The target was the XisI protein from Bacteroidota.

Target sequence: MDSKVNTYRTLITELLTQYANAPAIFIGDDQVEEQLIIDAERDHYQILTIGWENGKRVYYPVFHLDIKNGKIWVQEDATDFDIVGELERRGVSKDDIVLAFHAPYKRPYTGYAVA

Starting minibinder sequence: SEEDRKEAKRLFHGARRTNPEDSEVARLYQEFKEVTYIDPKELRRVLEELMRYFEENREEFPELVEIIERFR

Backbone model:
Amino acid sequence: MDSKVNTYRTLITELLTQYANAPAIFIGDDQVEEQLIIDAERDHYQILTIGWENGKRVYYPVFHLDIKNGKIWVQEDATDFDIVGELERRGVSKDDIVLAFHAPYKRPYTGYAVA
Amino acid sequence: SEEDRKEAKRLFHGARRTNPEDSEVARLYQEFKEVTYIDPKELRRVLEELMRYFEENREEFPELVEIIERFR
């Protein structure tokens, strides 16, 4: 069992929990919530914004991270909480971060891992 | 820059809360995702276009216009 991967599981869980507990910059209707979704068995980590605001459906991910092949795959990063920067500040190498919201051919230009 | 990326994400998140069905915001978000972490000059252009869109639509997005005014 790779201790690096267990470290990443703990770190992602801590950072997403920190975001989920922080006051929102837009204080909205109490019919909208952020749901923390953690599947540590399959290494899928997500926060969804979900509910209803002004008669409209609010339903979208604001974070989606996976651990795959010993690296952190950032599928969605849609808030001003700088999760990529926080991962680096906590010691995660750029070589272990994939900006997966970029198509594979664009990833070499980011300075992060391709895969 | 990191500051531009952070501000754009703030505005996109707020806009999706205000009107999750806004097609212009969705279009700009796709442009943002194509350039973020790759081309800081294009990122700035997308941010400026986004700010202009909210300023032109102030009645729908008054809180976002307030954020923009503090950023500038």

All structures and all gains or losses in binding described here were computed predictions, not measurements.

## Trial 1: Two lysines and a tyrosine

The binder swaps Lys9Leu, Lys33Val and Tyr37Glu scored far below the starting design, which remained the incumbent. The lysines had formed salt bridges with target Asp77 and Glu76, respectively, while binder Tyr37 had rested on a largely hydrophobic target patch of Val84, Leu99, Phe101, Thr110 and Tyr112. The variant could not be placed reliably. Losing the charge pairs and bringing a carboxylate to that patch may both have been costly.

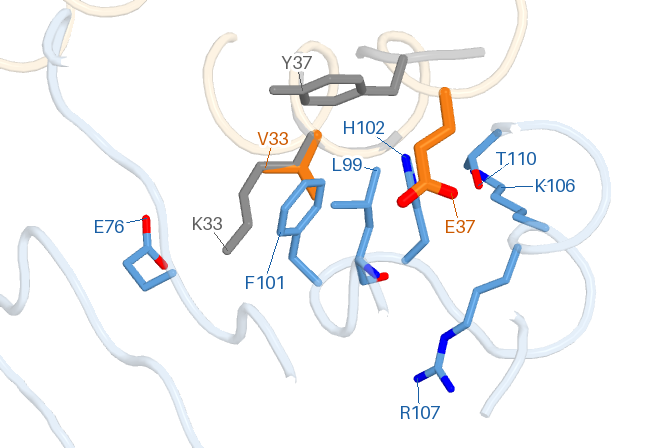
Tyr37Glu and Lys33Val overlaid on the earlier pose, with old side chains gray, new ones orange and target residues, including Glu76 and Phe101, blue. In every panel, a dashed line is a polar contact in that particular model; the text goes by what most predictions agree on, which may be fewer bonds.

## Trial 2: Basic side chains

Together, Arg17Lys, Glu34Arg and Ile38Lys were predicted to impair binding severely. Binder Arg17 had paired with target Glu53, Glu34 had made a backbone hydrogen bond to target Lys106, and Ile38 had lain against target His102, Lys106 and Thr110. Added positive charge near Lys106 was a plausible liability, but no dependable pose emerged to show it.

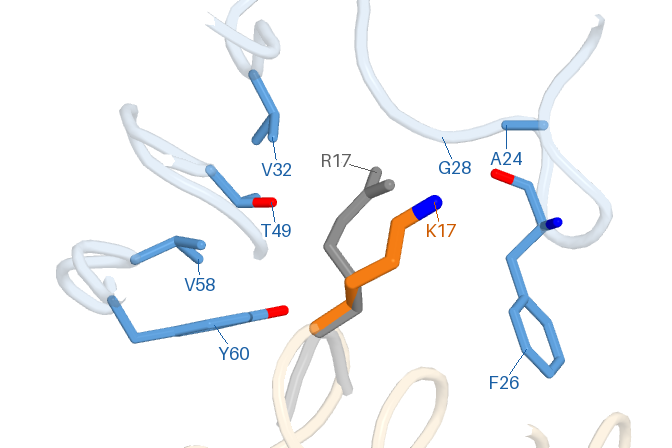
Arg17Lys overlaid on the earlier pose, near target Val32, Thr49 and Tyr60.

## Trial 3: A serine and a glutamate

With Arg16Ser and Tyr37Glu, the modelled interface deteriorated sharply, leaving the binder's placement uncertain. Arg16, in the binder's first helix, had leaned on target Tyr60. The recurrence of Tyr37Glu cast suspicion on putting charge against the hydrophobic patch, although that swap was never tested alone.

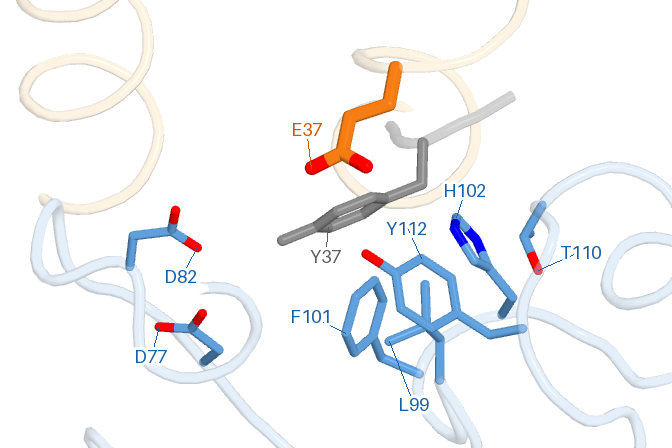
Tyr37Glu among target Leu99, Phe101 and Tyr112.

## Trial 4: Histidine in the first helix

Arg10His scored about level with the incumbent and was not kept. Binder Arg10 had formed a salt bridge with target Asp80. Histidine hydrogen-bonded to the same carboxylate and also touched target Phe26, which may have compensated for the lost charge pair.

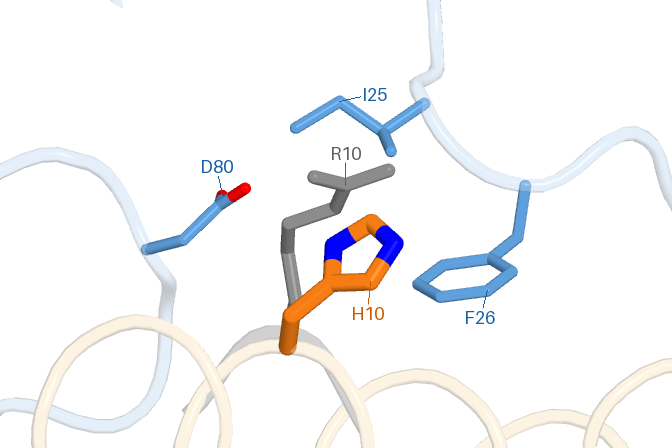
Arg10His beside target Ile25, Phe26 and Asp80.

## Trial 5: A loop asparagine

The Asn19Leu variant was predicted to bind worse. Binder Asn19 had hydrogen-bonded to target Lys56, whereas leucine, whose side chain cannot do so, found no lasting partner. Neighbouring binder Pro20 also lost contact with that lysine. New contacts along the first helix apparently did not make up the difference.

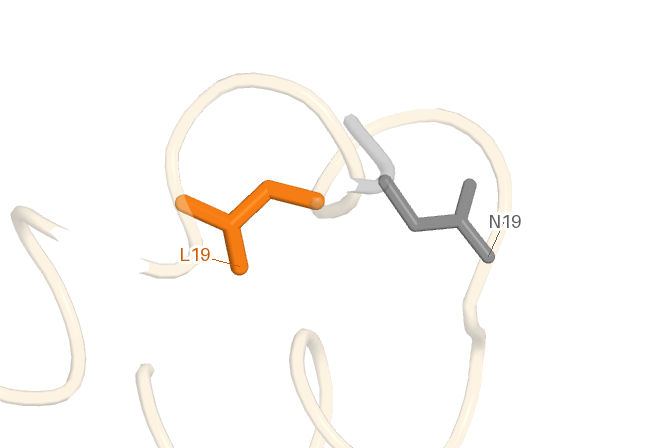
Asn19Leu with the old binder overlaid on the new pose and no target residue close enough to draw.

## Trial 6: Two valines

His13Val with Arg16Val was inferior by the score. Binder His13 had only grazed the target around Glu34, Tyr60 and Val62, and its replacement settled against target Ala78 and Thr79. Binder Val16, however, lost the arginine's contact with target Tyr60. Valine's short reach and modest helix propensity could have mattered at either position.

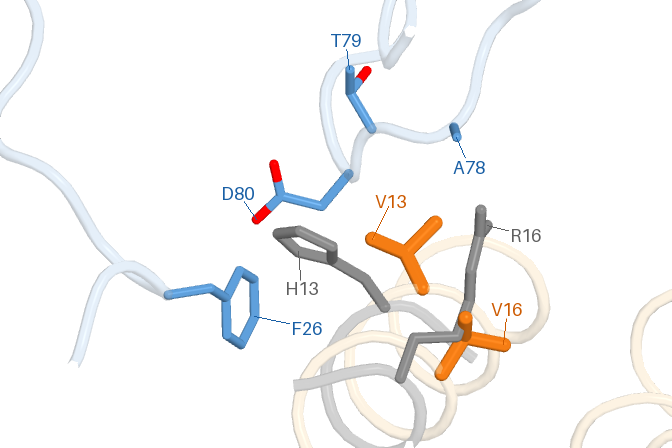
His13Val and Arg16Val near target Ala78 and Thr79, with the old binder overlaid on the new pose.

## Trial 7: Two charges removed

Arg17Ile and Glu63Gln were predicted to improve binding, and this variant became the incumbent. Binder Ile17 gave up contact with target Val32 and the salt bridge to Glu53, packing instead against Thr49. In the binder's fourth helix, Gln63 met target Ile27, whereas the glutamate had merely brushed Phe26.

Binder His13 also gained hydrogen bonds to target Glu34 and Tyr60, while binder Leu64 and Ile67 left target Phe26. A compact nonpolar residue at position 17 may have seated the first helix better, but neither swap could be credited separately.

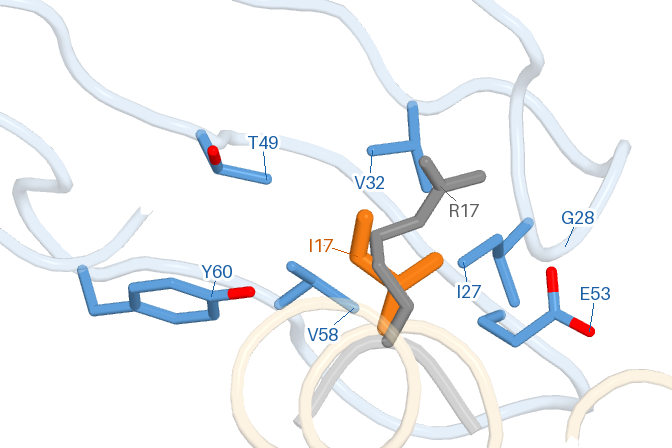
Arg17Ile near target Val32, Thr49 and Glu53.

## Trial 8: A helix and two loops

The combination of Lys9Leu, Pro20Asn and Tyr37Met scored far below the incumbent. Binder Leu9 still touched target Ala78 and Thr79 but could not pair with Asp77. Binder Pro20 had fitted against target Lys56, Arg57 and Val58, whereas asparagine scarcely reached the surface. Binder Met37 retained only Leu99 and Tyr112 of the target patch, suggesting that a flexible chain covered it less well than a ring. Any of these losses could have contributed.

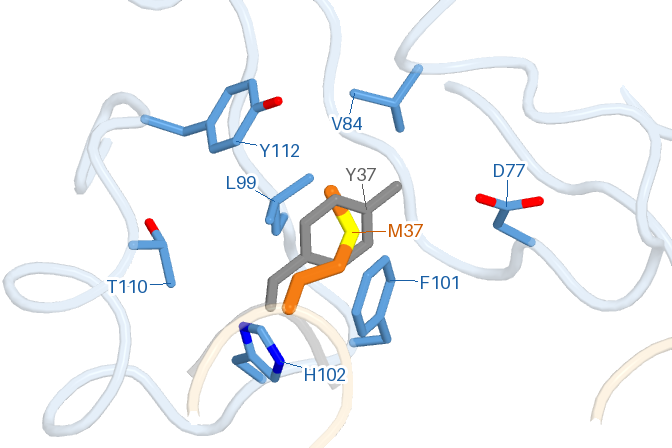
Tyr37Met with target Val84, Leu99, Phe101 and Tyr112.

## Trial 9: Hydroxyl to methyl

Thr36Val left predicted binding essentially unchanged and was not adopted. In this binder loop, both residues lay against target Phe101 and made a backbone hydrogen bond to His102. Valine is close to threonine in shape, so the hydroxyl appeared dispensable.

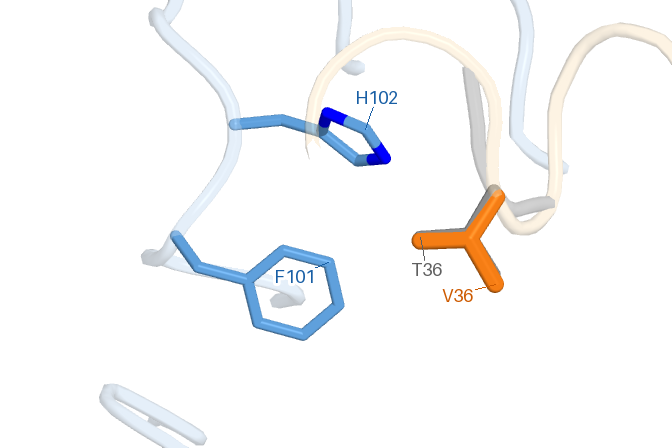
Thr36Val beside target Phe101 and His102.

## Trial 10: The end of the first helix

Thr18Arg was superior by the score and was carried forward. Binder Thr18 had only skimmed target Glu53, and arginine made similarly marginal contact with Glu53 and Asn54. Longer-range attraction to the glutamate was possible, but the contacts did not explain the gain.

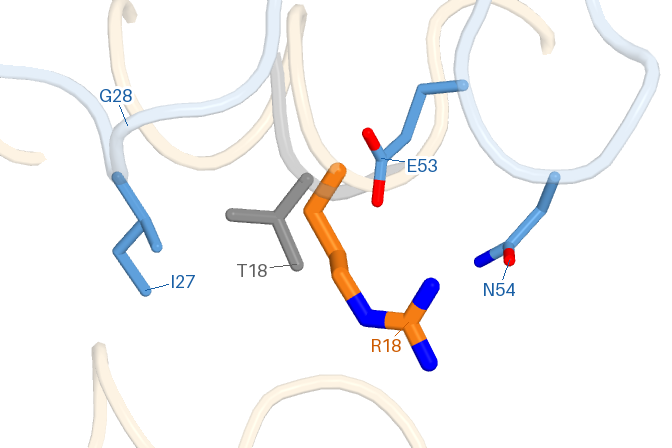
Thr18Arg near target Glu53 and Asn54.

## Trial 11: A charge reversal

Glu2Lys made no appreciable difference to the score, and the incumbent stood. The swap replaced a close approach of like charges, binder Glu2 and target Asp82, with a salt bridge. Such a pair near a chain end may have been too mobile or too solvated to count for much.

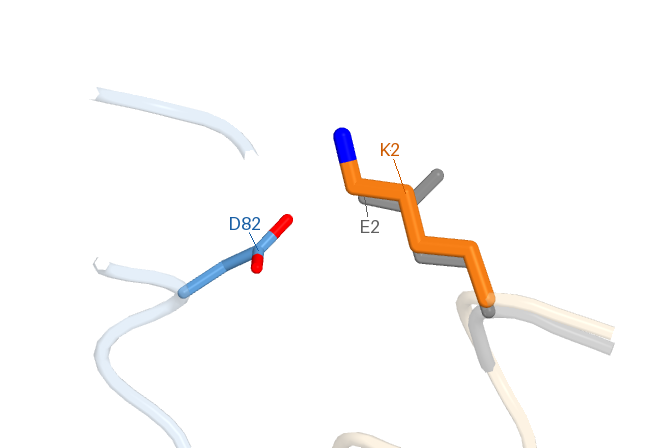
Glu2Lys opposite target Asp82.

## Trial 12: Positions 18 and 63

Arg18Lys combined with Gln63Arg was predicted to bind far worse. In the incumbent, binder Arg18 had hardly reached target Glu53 and Asn54, and binder Gln63 had no longer held a steady contact. The variant yielded no reliable pose, and these sparse contacts left the large loss unexplained.

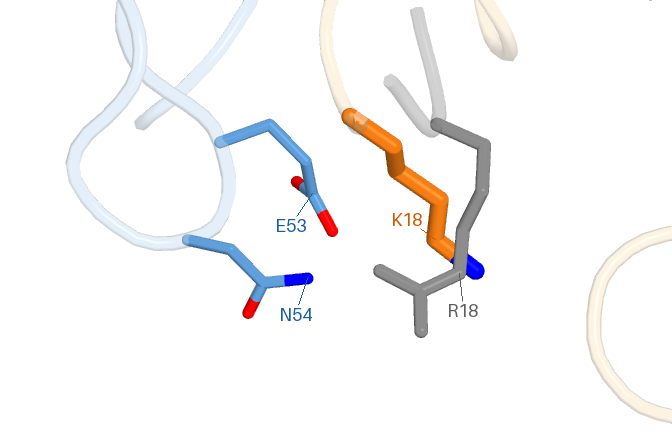
Arg18Lys overlaid on the earlier pose, beside target Glu53 and Asn54.

## Trial 13: An arginine and a proline

After Arg16Leu and Pro20Glu, the modelled interface deteriorated greatly, and the binder could not be positioned with confidence. Its Arg16 had rested on target Tyr60, and its Pro20 on target Lys56, Arg57 and Val58. Glutamate might seem suited to that basic stretch, but proline's ring and restricted backbone may have mattered more. The share due to Arg16Leu remained unknown.

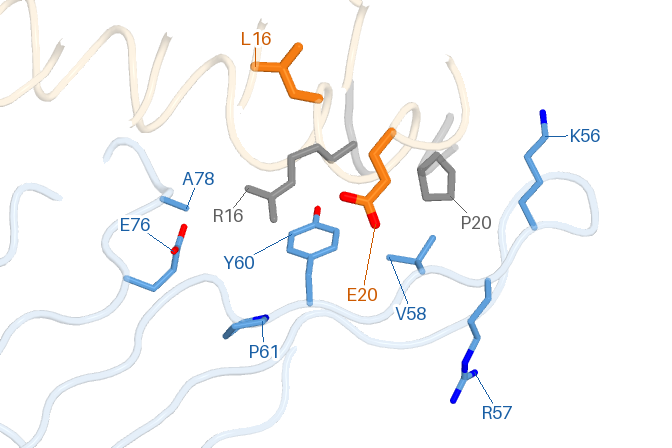
Pro20Glu and Arg16Leu overlaid on the earlier pose, near target Lys56, Arg57, Val58 and Tyr60.

## Trial 14: Size and charge

A variant bearing Arg10Trp, Ile17Ala and Glu21Arg was far inferior by the score. Binder Arg10 had paired with target Asp80, Ile17 had touched target Thr49, and Glu21 had lain against target Lys56. Without a trustworthy pose, added bulk, lost packing and repulsion from the lysine all remained possible causes.

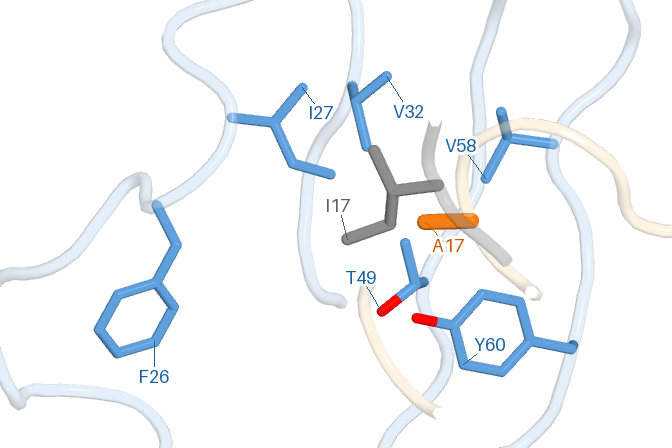
Ile17Ala among target Val32, Thr49 and Val58.

## Trial 15: The histidine at position 13

His13Val alone was predicted to impair binding severely, and no convincing pose was found. In the incumbent, binder His13 had hydrogen-bonded to target Glu34, made a backbone hydrogen bond to Tyr60, and nestled against Tyr60 and Val62. Valine offered neither the ring nor its polar nitrogens. The milder loss in trial 6 may have reflected how little the histidine was then engaged.

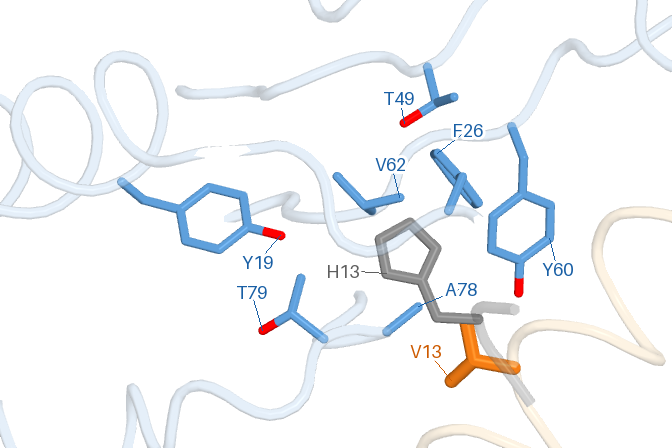
His13Val near target Tyr19, Tyr60 and Val62.

## Trial 16: Swaps in three helices

With Glu2Lys, Tyr29Arg and Ile68Val, the design scored above the incumbent and replaced it. In the binder's second helix, Arg29 formed a salt bridge with target Glu76, where tyrosine had offered a hydrogen bond. Binder Lys2 and Val68 had no persistent target contacts. Since Glu2Lys alone had been neutral, the new charge pair was a likely contributor, though it was not isolated. Elsewhere, binder Gln63 gained a hydrogen bond to the backbone of target Ile25, while binder Thr36 lost its packing against target Phe101.

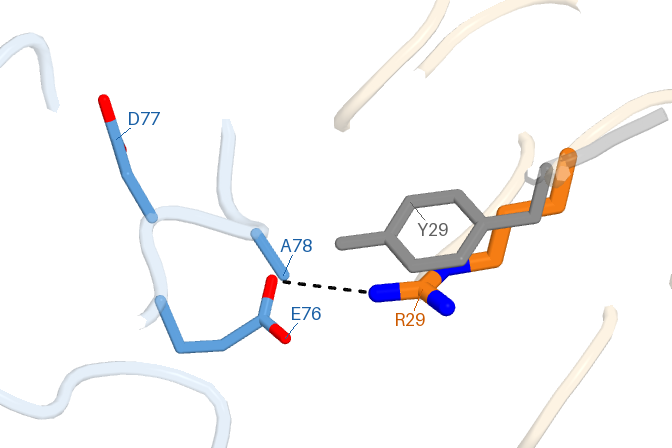
Tyr29Arg beside target Glu76, Asp77 and Ala78.

## The resulting design

The best design carried Glu2Lys, Arg17Ile, Thr18Arg, Tyr29Arg, Glu63Gln and Ile68Val. It scored far above the start, and its interface was modelled with confidence.

Final sequence: SKEDRKEAKRLFHGARIRNPEDSEVARLRQEFKEVTYIDPKELRRVLEELMRYFEENREEFPQLVEIVERFR

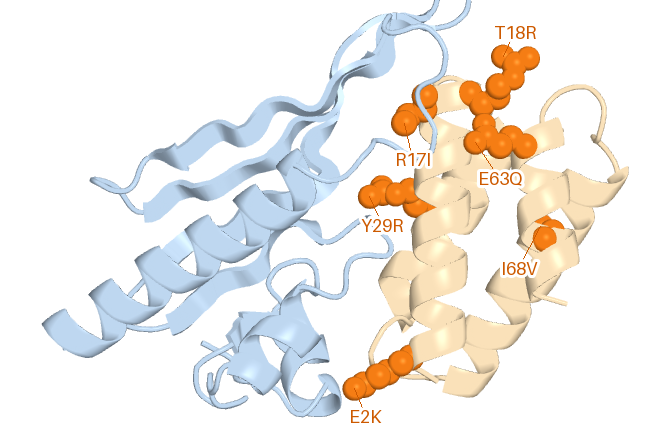
The final complex, with the target pale blue, the binder pale orange and side chains that differ from the start as orange spheres.

The predictions favored a binder that met the target's acidic Glu76 and Asp77 with basic side chains at positions 9, 29 and 33. They also favored aromatic Tyr37 and nonpolar Ile38 on the binder, covering the target surface around Leu99, Phe101 and Thr110. Binder His13, facing target Glu34 and Tyr60, and binder Asn19, facing target Lys56, had direct support from single swaps, as did Arg18 despite its faint contacts. Support for the other preferences, including nonpolar Ile17 and rigid Pro20 on the binder, came only from combined swaps.

Binder positions 2, 10 and 36 each tolerated a substitution. The predictions argued against valine at 13 and leucine at 19 and, less directly, against removing the lysines at 9 and 33, shortening Arg16, replacing Pro20, or putting charge at 37 and 38.